Mutating a minibinder against a DUF4128 domain-containing protein

A glutamate on a helix of the target, a DUF4128 domain-containing protein, sits where charged and nonpolar side chains of a 71-residue minibinder converge.

Target: MSHARARRAIEVKLTAWAEDQAMPIVFGTEEFTPPEGQVYLRAFLMPASTTCRYLNASELEYRGIYQVSIYTPNGEPISVPELVIDQLSALFPLDSQLDRAGFLGQVTEPVEQGPTIPDPSRYMIPVSFTYRGSAPP

Starting binder: HESFTLTLTFRGRMTEAERRRRARAFRRAVAAILDEGGDDLELGYFYINARRSADDPDELDVTLQARFRRN

Folding the sequences together gives this model.
């Protein structure tokens, strides 16, 4: 019932969007051979804390950061990943719900674009948002 | 330590609506597998590719894959 529930709540929304966009997504450090010439995403859930919300330990609060790294083929214009960033911002707007199987969560800081990072065949732009949520122990 | 991959391929003439409908069914199956697998079954990747067939440019060749890992 830990951060795994938060991960799955986020993954449900992200995979529905990815299905609609035909966007390949790899999670964490999983090995993946990306399709030639296509944009793909690598996503990480980064747990930050788990705290007890009440003195009787009746509820735990989970906080973390979710990062989506957008890999765009070299030579493609910046407008390509910028469209993906706009779509991810619309998918995870501030205060949007991240609920699954007793985990009740929300986006607490909006999607934010990080610096562009070179990669051998692609350039990478990390984007991230923060979340919190609660569940019984 | 255990992992497995679910792959569905199909080829044929199809509309974009039909392709999307098949991709949605696949995604829903992936979601159901994760729900039944519990908290220790993780999604490793989710992949949809649609290309025109090299042998018949009027046909699509569609690959749907998902990889799962149980810790």
């Amino acid at each position: 019932m830990s951060h795994a529930r938060a991960r799955r709540a986020i993954e449900v929304k992200l995979t529905a969007w990815a299905e609609d966009q035909a966007m390949p997504i790899v999670f964490g450090t999983e090995e993946f051979t990306p399709p030639e010439g296509q944009v793909y995403l690598r996503a990480f859930l980064m747990p930050a804390s788990t705290t007890c919300r009440y003195l009787n330990a009746s509820e735990l609060e989970y906080r973390g950061i979710y990062q989506v790294s957008i890999y765009t083929p070299n030579g493609e214009p910046i407008s390509v990943p910028e469209l993906v960033i706009d779509q991810l911002s619309a998918l995870f707007p501030l205060d949007s719900q991240l609920d699954r199987a007793g985990f009740l969560g929300q986006v607490t800081e909006p999607v934010e674009q990080g610096p562009t990072i070179p990669d051998p065949s692609r350039y990478m732009i990390p984007v991230s948002f923060t979340y919190r949520g609660s569940a019984p122990p | 330590h255990e992992s497995f991959t679910l792959t569905l391929t199909f080829r044929g003439r199809m509309t974009e609506a039909e392709r999307r409908r098949r991709a949605r069914a696949f995604r829903r199956a992936v979601a159901a597998i994760l729900d039944e697998g519990g908290d220790d079954l993780e999604l490793g990747y989710f992949y949809i590719n649609a290309r025109r067939s090299a042998d018949d440019p009027d046909e699509l060749d569609v690959t749907l894959q998902a990889r799962f890992r149980r810790n």

That glutamate is target Glu19. The binder's helix lies against it, while the binder's second strand forms backbone hydrogen bonds with target Ile25 and Phe27. All structures and changes in binding here are computed, and none is confirmed by measurement. Each mutant is made from the reference, the best binder so far, and mutations are always in the binder.

The first mutant has methionine in place of Asp40, isoleucine in place of Leu41 and serine in place of Tyr45. Loop residue Asp40 grazes target Arg8. On the second strand, Leu41's backbone hydrogen-bonds to that arginine, and Tyr45 rests on target Val26 and Phe32. Versus the reference, the mutant is predicted to bind far worse. No reliable complex emerges; losing the aromatic ring is one possible cause.

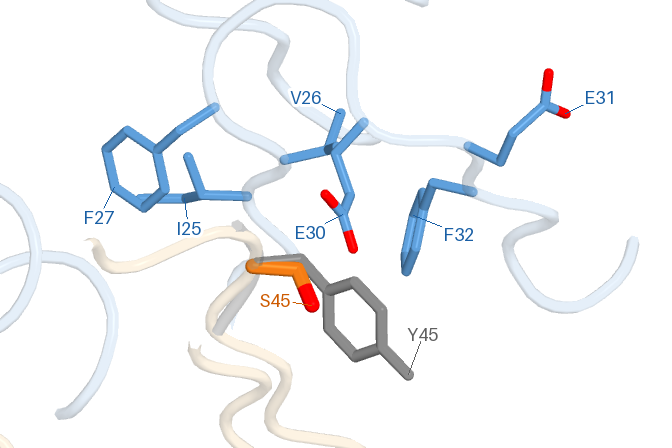
Serine in place of Tyr45 near target Val26 and Phe32, with the old side chain gray, the new orange and target residues blue. Throughout, dashed lines are the polar contacts of just the one model drawn; some don't hold up in repeat predictions, and the text doesn't count them.

Next comes serine in place of Ala23, a helix residue that brushes target Glu19. With this swap, predicted affinity stays about the same. Serine sits more snugly against the glutamate, apparently to little effect, and is not kept.

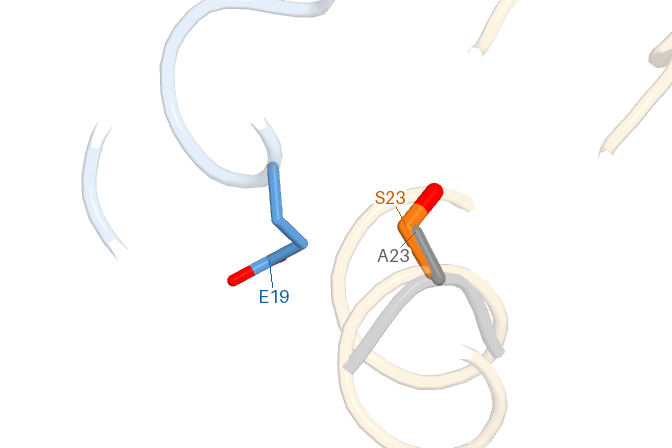
Serine in place of Ala23, beside target Glu19.

Another mutant has glutamate in place of Arg20, glutamine in place of Leu43, leucine in place of Phe46 and histidine in place of Arg67. The arginines form salt bridges with target Asp20 and Glu30, respectively. Leu43 meets target Phe27, and Phe46 covers target Thr15, Ala18 and Glu19. This binder is predicted to underperform the reference greatly. Its placement is uncertain, plausibly because charge pairing and nonpolar packing suffer together.

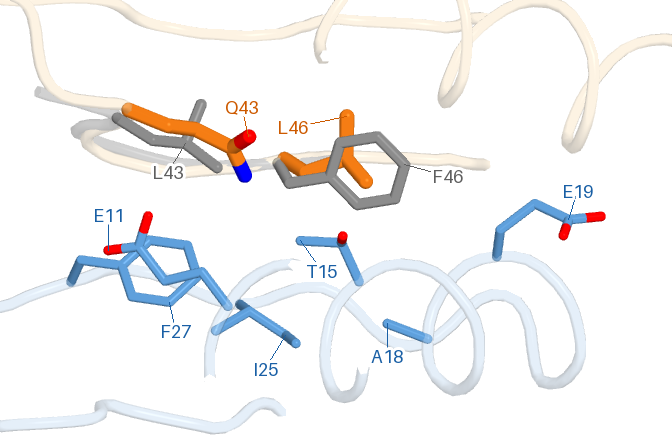
Leucine in place of Phe46 and glutamine in place of Leu43, overlaid on the reference pose near target Thr15, Glu19 and Phe27.

On the helix, aspartate goes in place of Ala31, which has no lasting target contact. With this mutation, predicted binding improves, and the mutant becomes the reference. Asp31 forms a salt bridge with target Arg8, which probably outweighs the loss of that arginine's hydrogen bond to the backbone of binder Leu41. Binder Ala23 also settles against target Glu19.

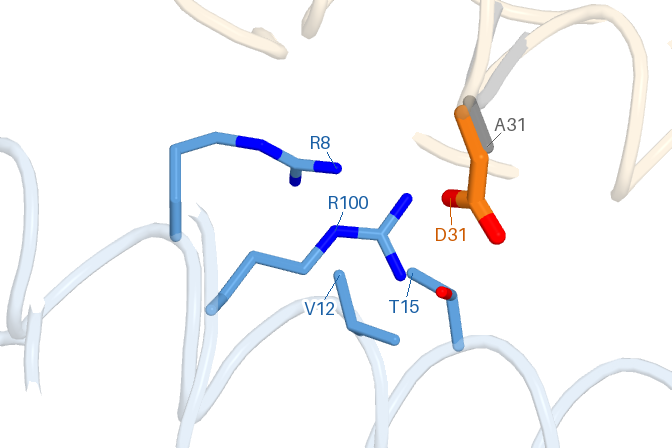
Aspartate in place of Ala31, near target Arg8 and Arg100.

Glutamate now goes in place of Phe46, the strand residue lying over target Thr15, Ala18 and Glu19. Versus the reference, modelled binding is far worse. The backbone bond to target Ile25 survives, but packing against target Thr15 and Ala18 disappears, and the new carboxylate sits near target Glu19. Lost packing and repulsion between like charges probably both contribute.

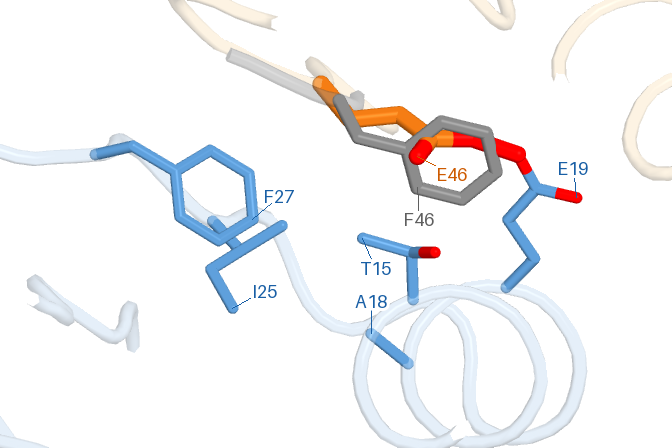
Glutamate in place of Phe46, near target Thr15, Ala18 and Glu19.

The next mutant combines leucine in place of Arg27, lysine in place of Leu34, tryptophan in place of Leu43 and serine in place of Asn49. Arg27 lies along target Thr15 and Ala16 and pairs with target Glu19; the others meet target Arg8, Phe27 and Gln38, respectively. Given these mutations, affinity is expected to decrease sharply. No dependable pose results. Removing a salt bridge and putting lysine beside an arginine are both plausible causes.

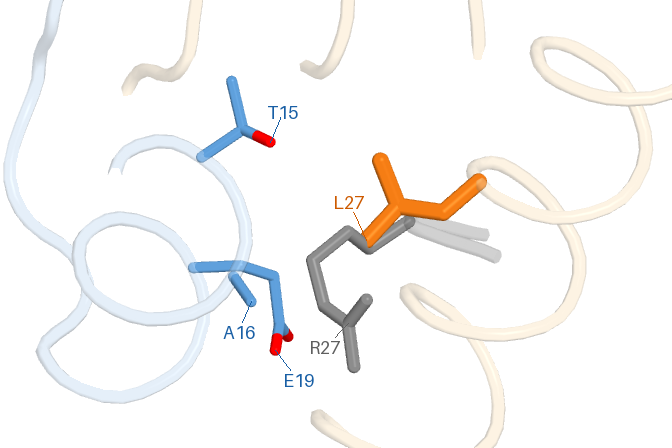
Leucine in place of Arg27, near target Thr15, Ala16 and Glu19.

Lysine in place of Arg24 comes with alanine in place of Gly44, methionine in place of Tyr45 and glycine in place of Ile48. Arg24 grazes target Glu19, Gly44 pairs with the backbone of target Phe27, Tyr45 covers target Val26 and Phe32, and Ile48 meets target Glu19 and Ala22. The binder bearing these is predicted to underperform the reference. Ala44 preserves the strand pairing, but Met45 loses target Val26 and Gly48 makes no stable contact, suggesting that thinner packing is responsible.

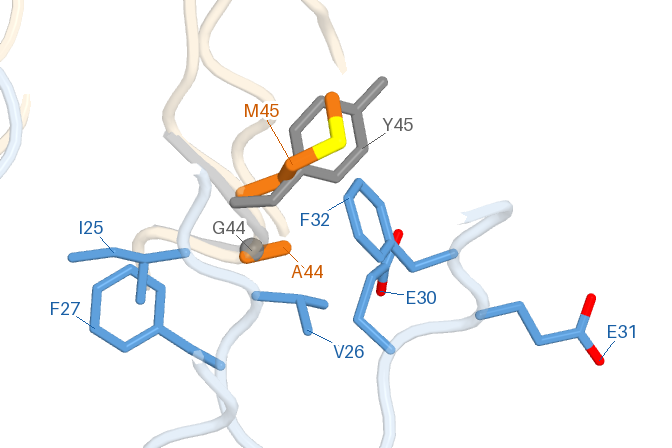
Methionine in place of Tyr45 and alanine in place of Gly44, near target Val26, Phe27 and Phe32.

Next are histidine in place of Arg24, alanine in place of Leu34, tyrosine in place of Asp35 and phenylalanine in place of Leu43. The originals touch target Glu19 (lightly), Arg8, Arg100 and Phe27, respectively. With these mutations, predicted binding weakens greatly. Phe43 additionally reaches target Glu11, Val12 and Thr15, but salt bridges to target Arg100 and Asp20 vanish, perhaps costing more than the extra packing returns.

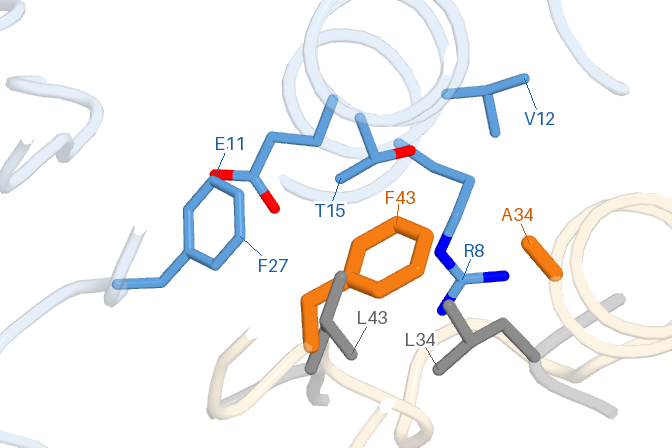
Phenylalanine in place of Leu43 and alanine in place of Leu34, near target Arg8, Val12 and Phe27.

Another mutant has lysine in place of Arg24, isoleucine in place of Leu34, phenylalanine in place of Tyr47 and alanine in place of Arg69. Arg24 brushes target Glu19, Leu34 meets target Arg8, Tyr47 lies on target Pro24 and Pro35, and third-strand Arg69 pairs with target Glu30. Versus the reference, it is predicted to bind far worse. The conservative replacements keep their contacts, so Arg69's lost salt bridge is the leading suspect, though it is not tested alone.

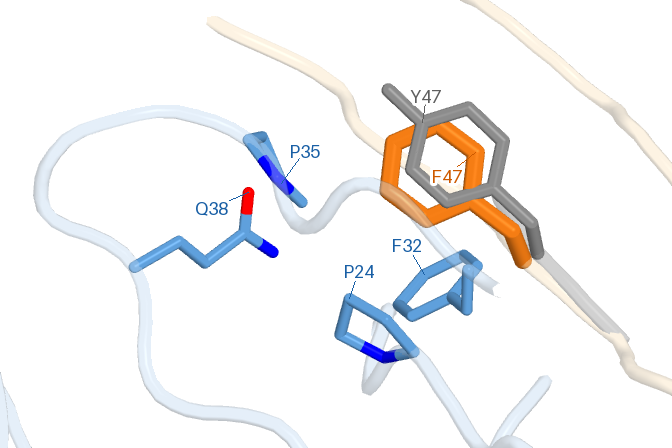
Phenylalanine in place of Tyr47, near target Pro24, Phe32 and Pro35.

Lysine in place of Arg20 accompanies glutamate in place of Asp31, alanine in place of Asp35 and leucine in place of Ile48. The charged originals pair with target Asp20, Arg8 and Arg100, respectively; Ile48 rests on target Glu19 and Ala22. In this case, computed affinity decreases steeply. Lys20 keeps its salt bridge and Leu48 its packing, but Glu31 and Ala35 form no bridges, the likely cause. Side-chain length may matter at position 31, as well as charge.

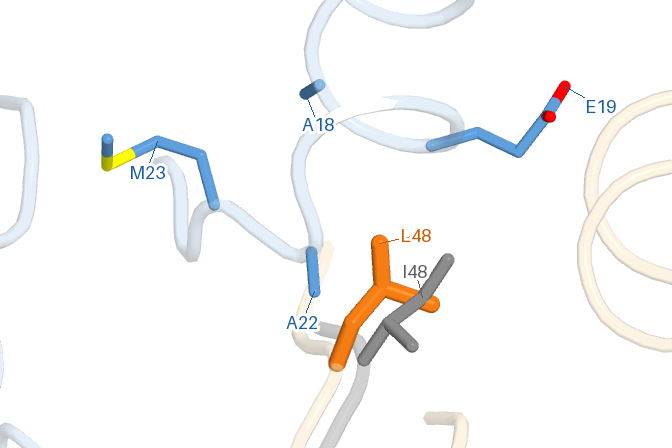
Leucine in place of Ile48, near target Glu19 and Ala22.

Valine goes in place of Tyr47, which leans on target Pro24 and Pro35. The binder bearing it is predicted to perform much like the reference, which stays unchanged. Valine keeps target Pro24 and trades Pro35 for Phe32, so a smaller nonpolar residue suited to strands seems sufficient.

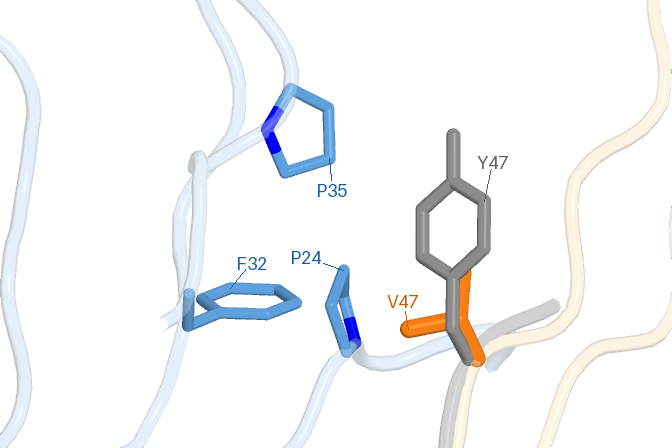
Valine in place of Tyr47, near target Pro24, Phe32 and Pro35.

Leucine goes in place of Asp35, the helix residue paired with target Arg100. With this mutation, modelled binding weakens greatly. Leucine only skims target Arg100 and Ala101. Although binder Asp31 picks up a salt bridge to that arginine, one carboxylate apparently cannot satisfy this positively charged patch.

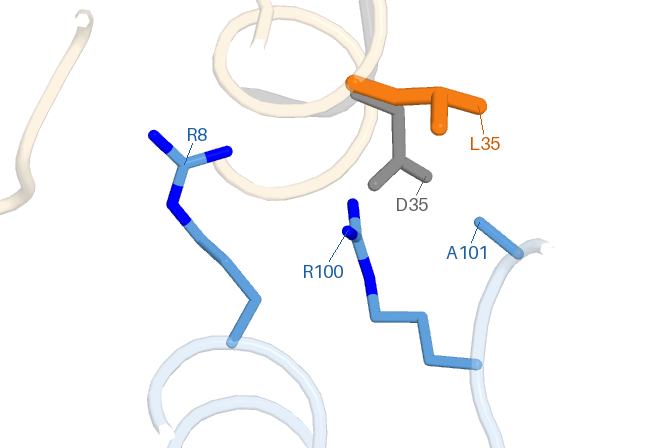
Leucine in place of Asp35, near target Arg8, Arg100 and Ala101.

Next come proline in place of Ala23, isoleucine in place of Leu34 and tyrosine in place of Phe46. Ala23 touches target Glu19, Leu34 meets target Arg8, and Phe46 covers target Thr15, Ala18 and Glu19. Versus the reference, predicted binding is far worse, and the binder cannot be placed reliably. Proline may distort the helix, or tyrosine's hydroxyl may fit poorly; the effects cannot be separated.

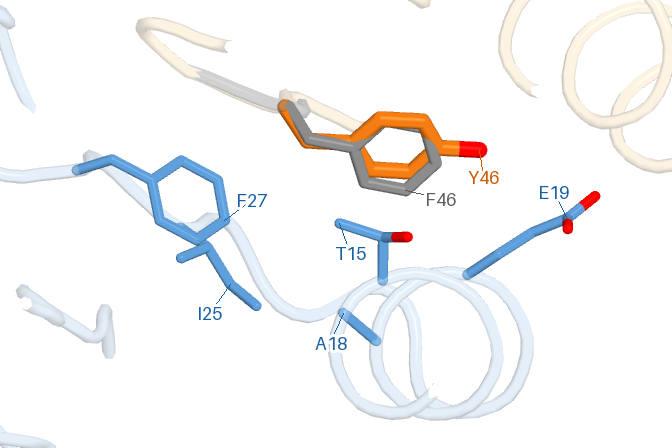
Tyrosine in place of Phe46, near target Thr15, Ala18 and Glu19.

Alanine in place of Arg19 and leucine in place of Arg28, both on the helix, join valine in place of Glu59 on the third strand. None of the originals steadily touches the target. Given these mutations, affinity is expected to increase, and all three enter the reference. The new residues make no lasting target contact either, so contacts do not explain the gain.

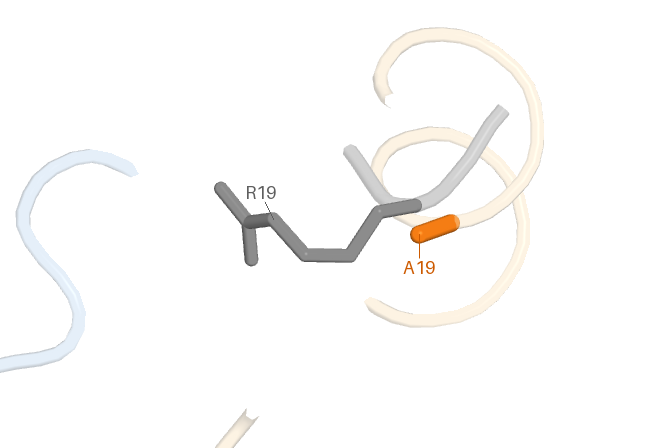
Alanine in place of binder Arg19, with no target residue near enough to draw.

Glycine goes in place of Asp58, a loop residue without stable target contact. The binder bearing it is predicted to perform about like the reference. Glycine likewise stays clear of the target and is not carried forward.

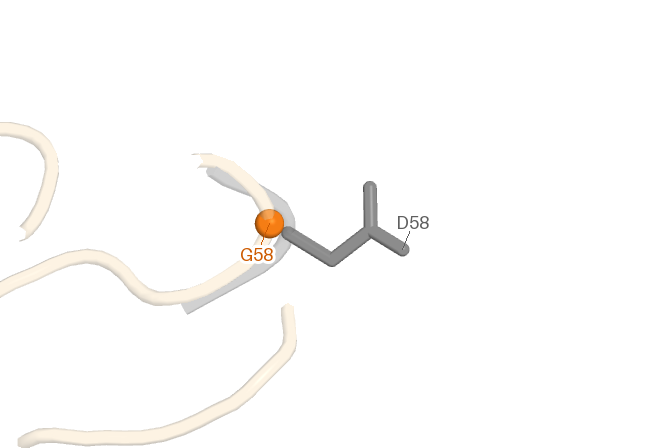
Glycine in place of Asp58, with no target residue within drawing range.

The next mutant has glutamate in place of Arg24, histidine in place of Asp31, glutamine in place of Asp35 and tryptophan in place of Tyr45. Arg24 grazes target Glu19, both aspartates now pair with target Arg8, Asp35 also holds target Arg100, and Tyr45 covers target Val26 and Phe32. With these mutations, predicted binding weakens severely. No trustworthy complex emerges, though removing both carboxylates is a likely contributor.

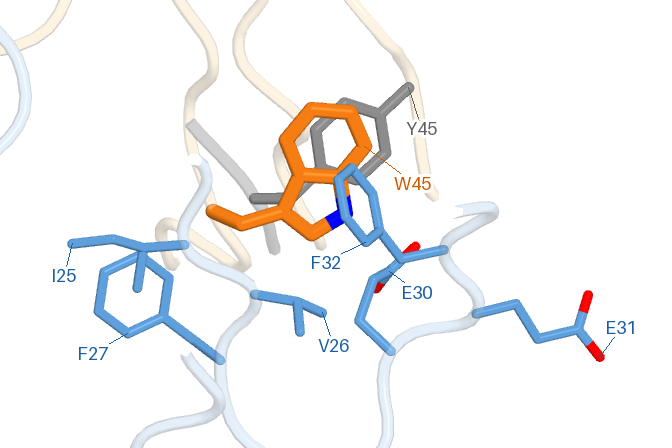
Tryptophan in place of Tyr45, overlaid on the reference pose near target Val26 and Phe32.

Across the binder's strands, arginine goes in place of Leu8, valine in place of Phe10, serine in place of Asn49 and isoleucine in place of Leu60. Only Asn49 reaches the target, brushing its Gln38. Versus the reference, this mutant is predicted to bind better, and it becomes the new reference. None of the new residues holds a target contact. Binder Arg24 settles onto target Glu19 while binder Ile48 leaves target Ala22, shifts that do not clearly explain the gain.

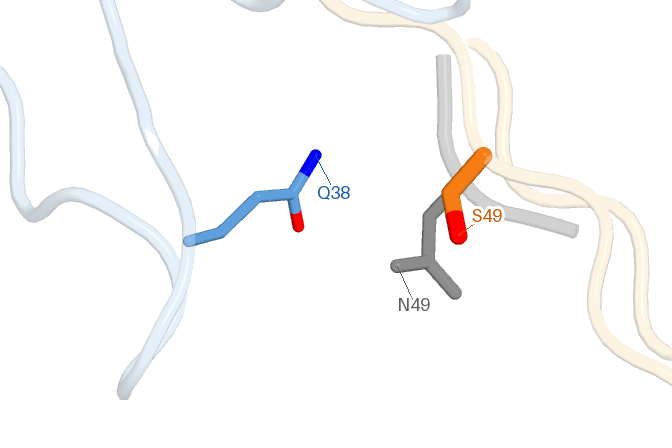
Serine in place of Asn49, near target Gln38.

Leucine in place of Asp31 comes with histidine in place of Tyr47 and proline in place of Ala54. Asp31 pairs with target Arg8, Tyr47 rests on target Pro24 and Pro35, and loop residue Ala54 has no steady target partner. Here, computed affinity decreases. Leu31 meets target Val12, His47 keeps only target Pro24, and binder Asp35 also loses its bridge to target Arg8. Losing both bridges to that arginine is a probable cause.

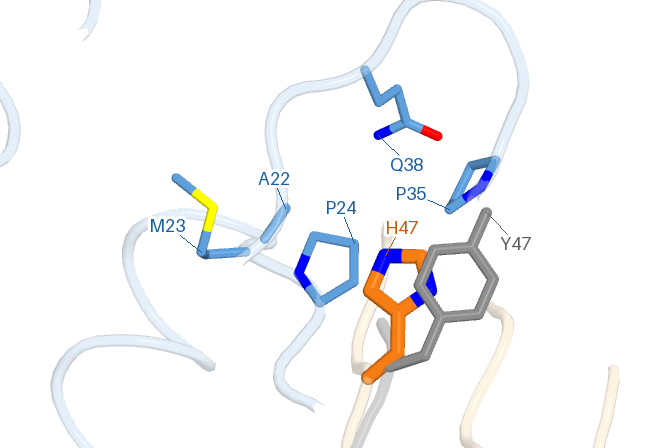
Histidine in place of Tyr47, near target Pro24 and Pro35.

The best design is therefore the last reference, which carries Arg8, Val10, Ala19, Leu28, Asp31, Ser49, Val59 and Ile60 as its mutations. It is predicted to bind far better than the starting binder, and its interface is modelled with confidence.

Final binder: HESFTLTRTVRGRMTEAEARRRARAFRLAVDAILDEGGDDLELGYFYISARRSADDPDVIDVTLQARFRRN

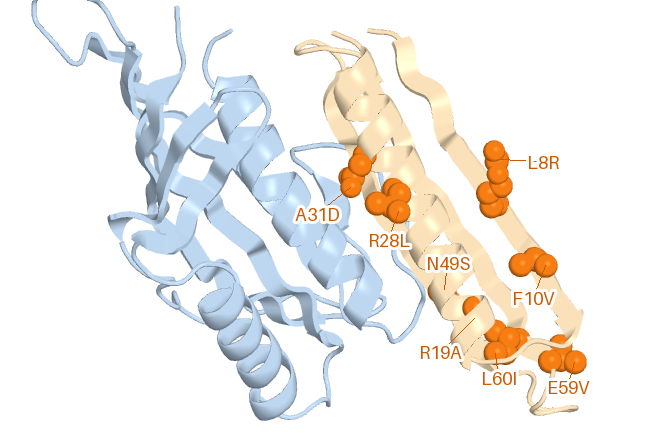
The final complex, with the target pale blue, the binder pale orange and side chains that differ from the start as orange spheres.

For this target, the predictions favor a binder that pairs a strand with the target's own and matches the surrounding charges. Binder Gly44 and Phe46 supply the backbone bonds to target Phe27 and Ile25. Nonpolar or aromatic side chains at positions 43 and 45 through 48 supply the packing, with phenylalanine favored at 46 and either tyrosine or valine accepted at 47.

On the binder's helix, the predictions favor aspartates at 31 and 35, facing target Arg8 and Arg100, and single mutations support both. The best model also pairs binder Arg20 with target Asp20, binder Arg27 with target Glu19, binder Arg67 and Arg69 with target Glu30, and binder Asp39 and Glu42 with target Arg5 and Arg7, although none of these is tested alone.

The predictions argue against a negative charge at 46 and a nonpolar residue at 35 and, less directly, against thinning the strand's packing or removing the outer salt bridges. Positions outside the interface also merit exploring, since mutations there can raise predicted affinity for reasons the contacts do not reveal.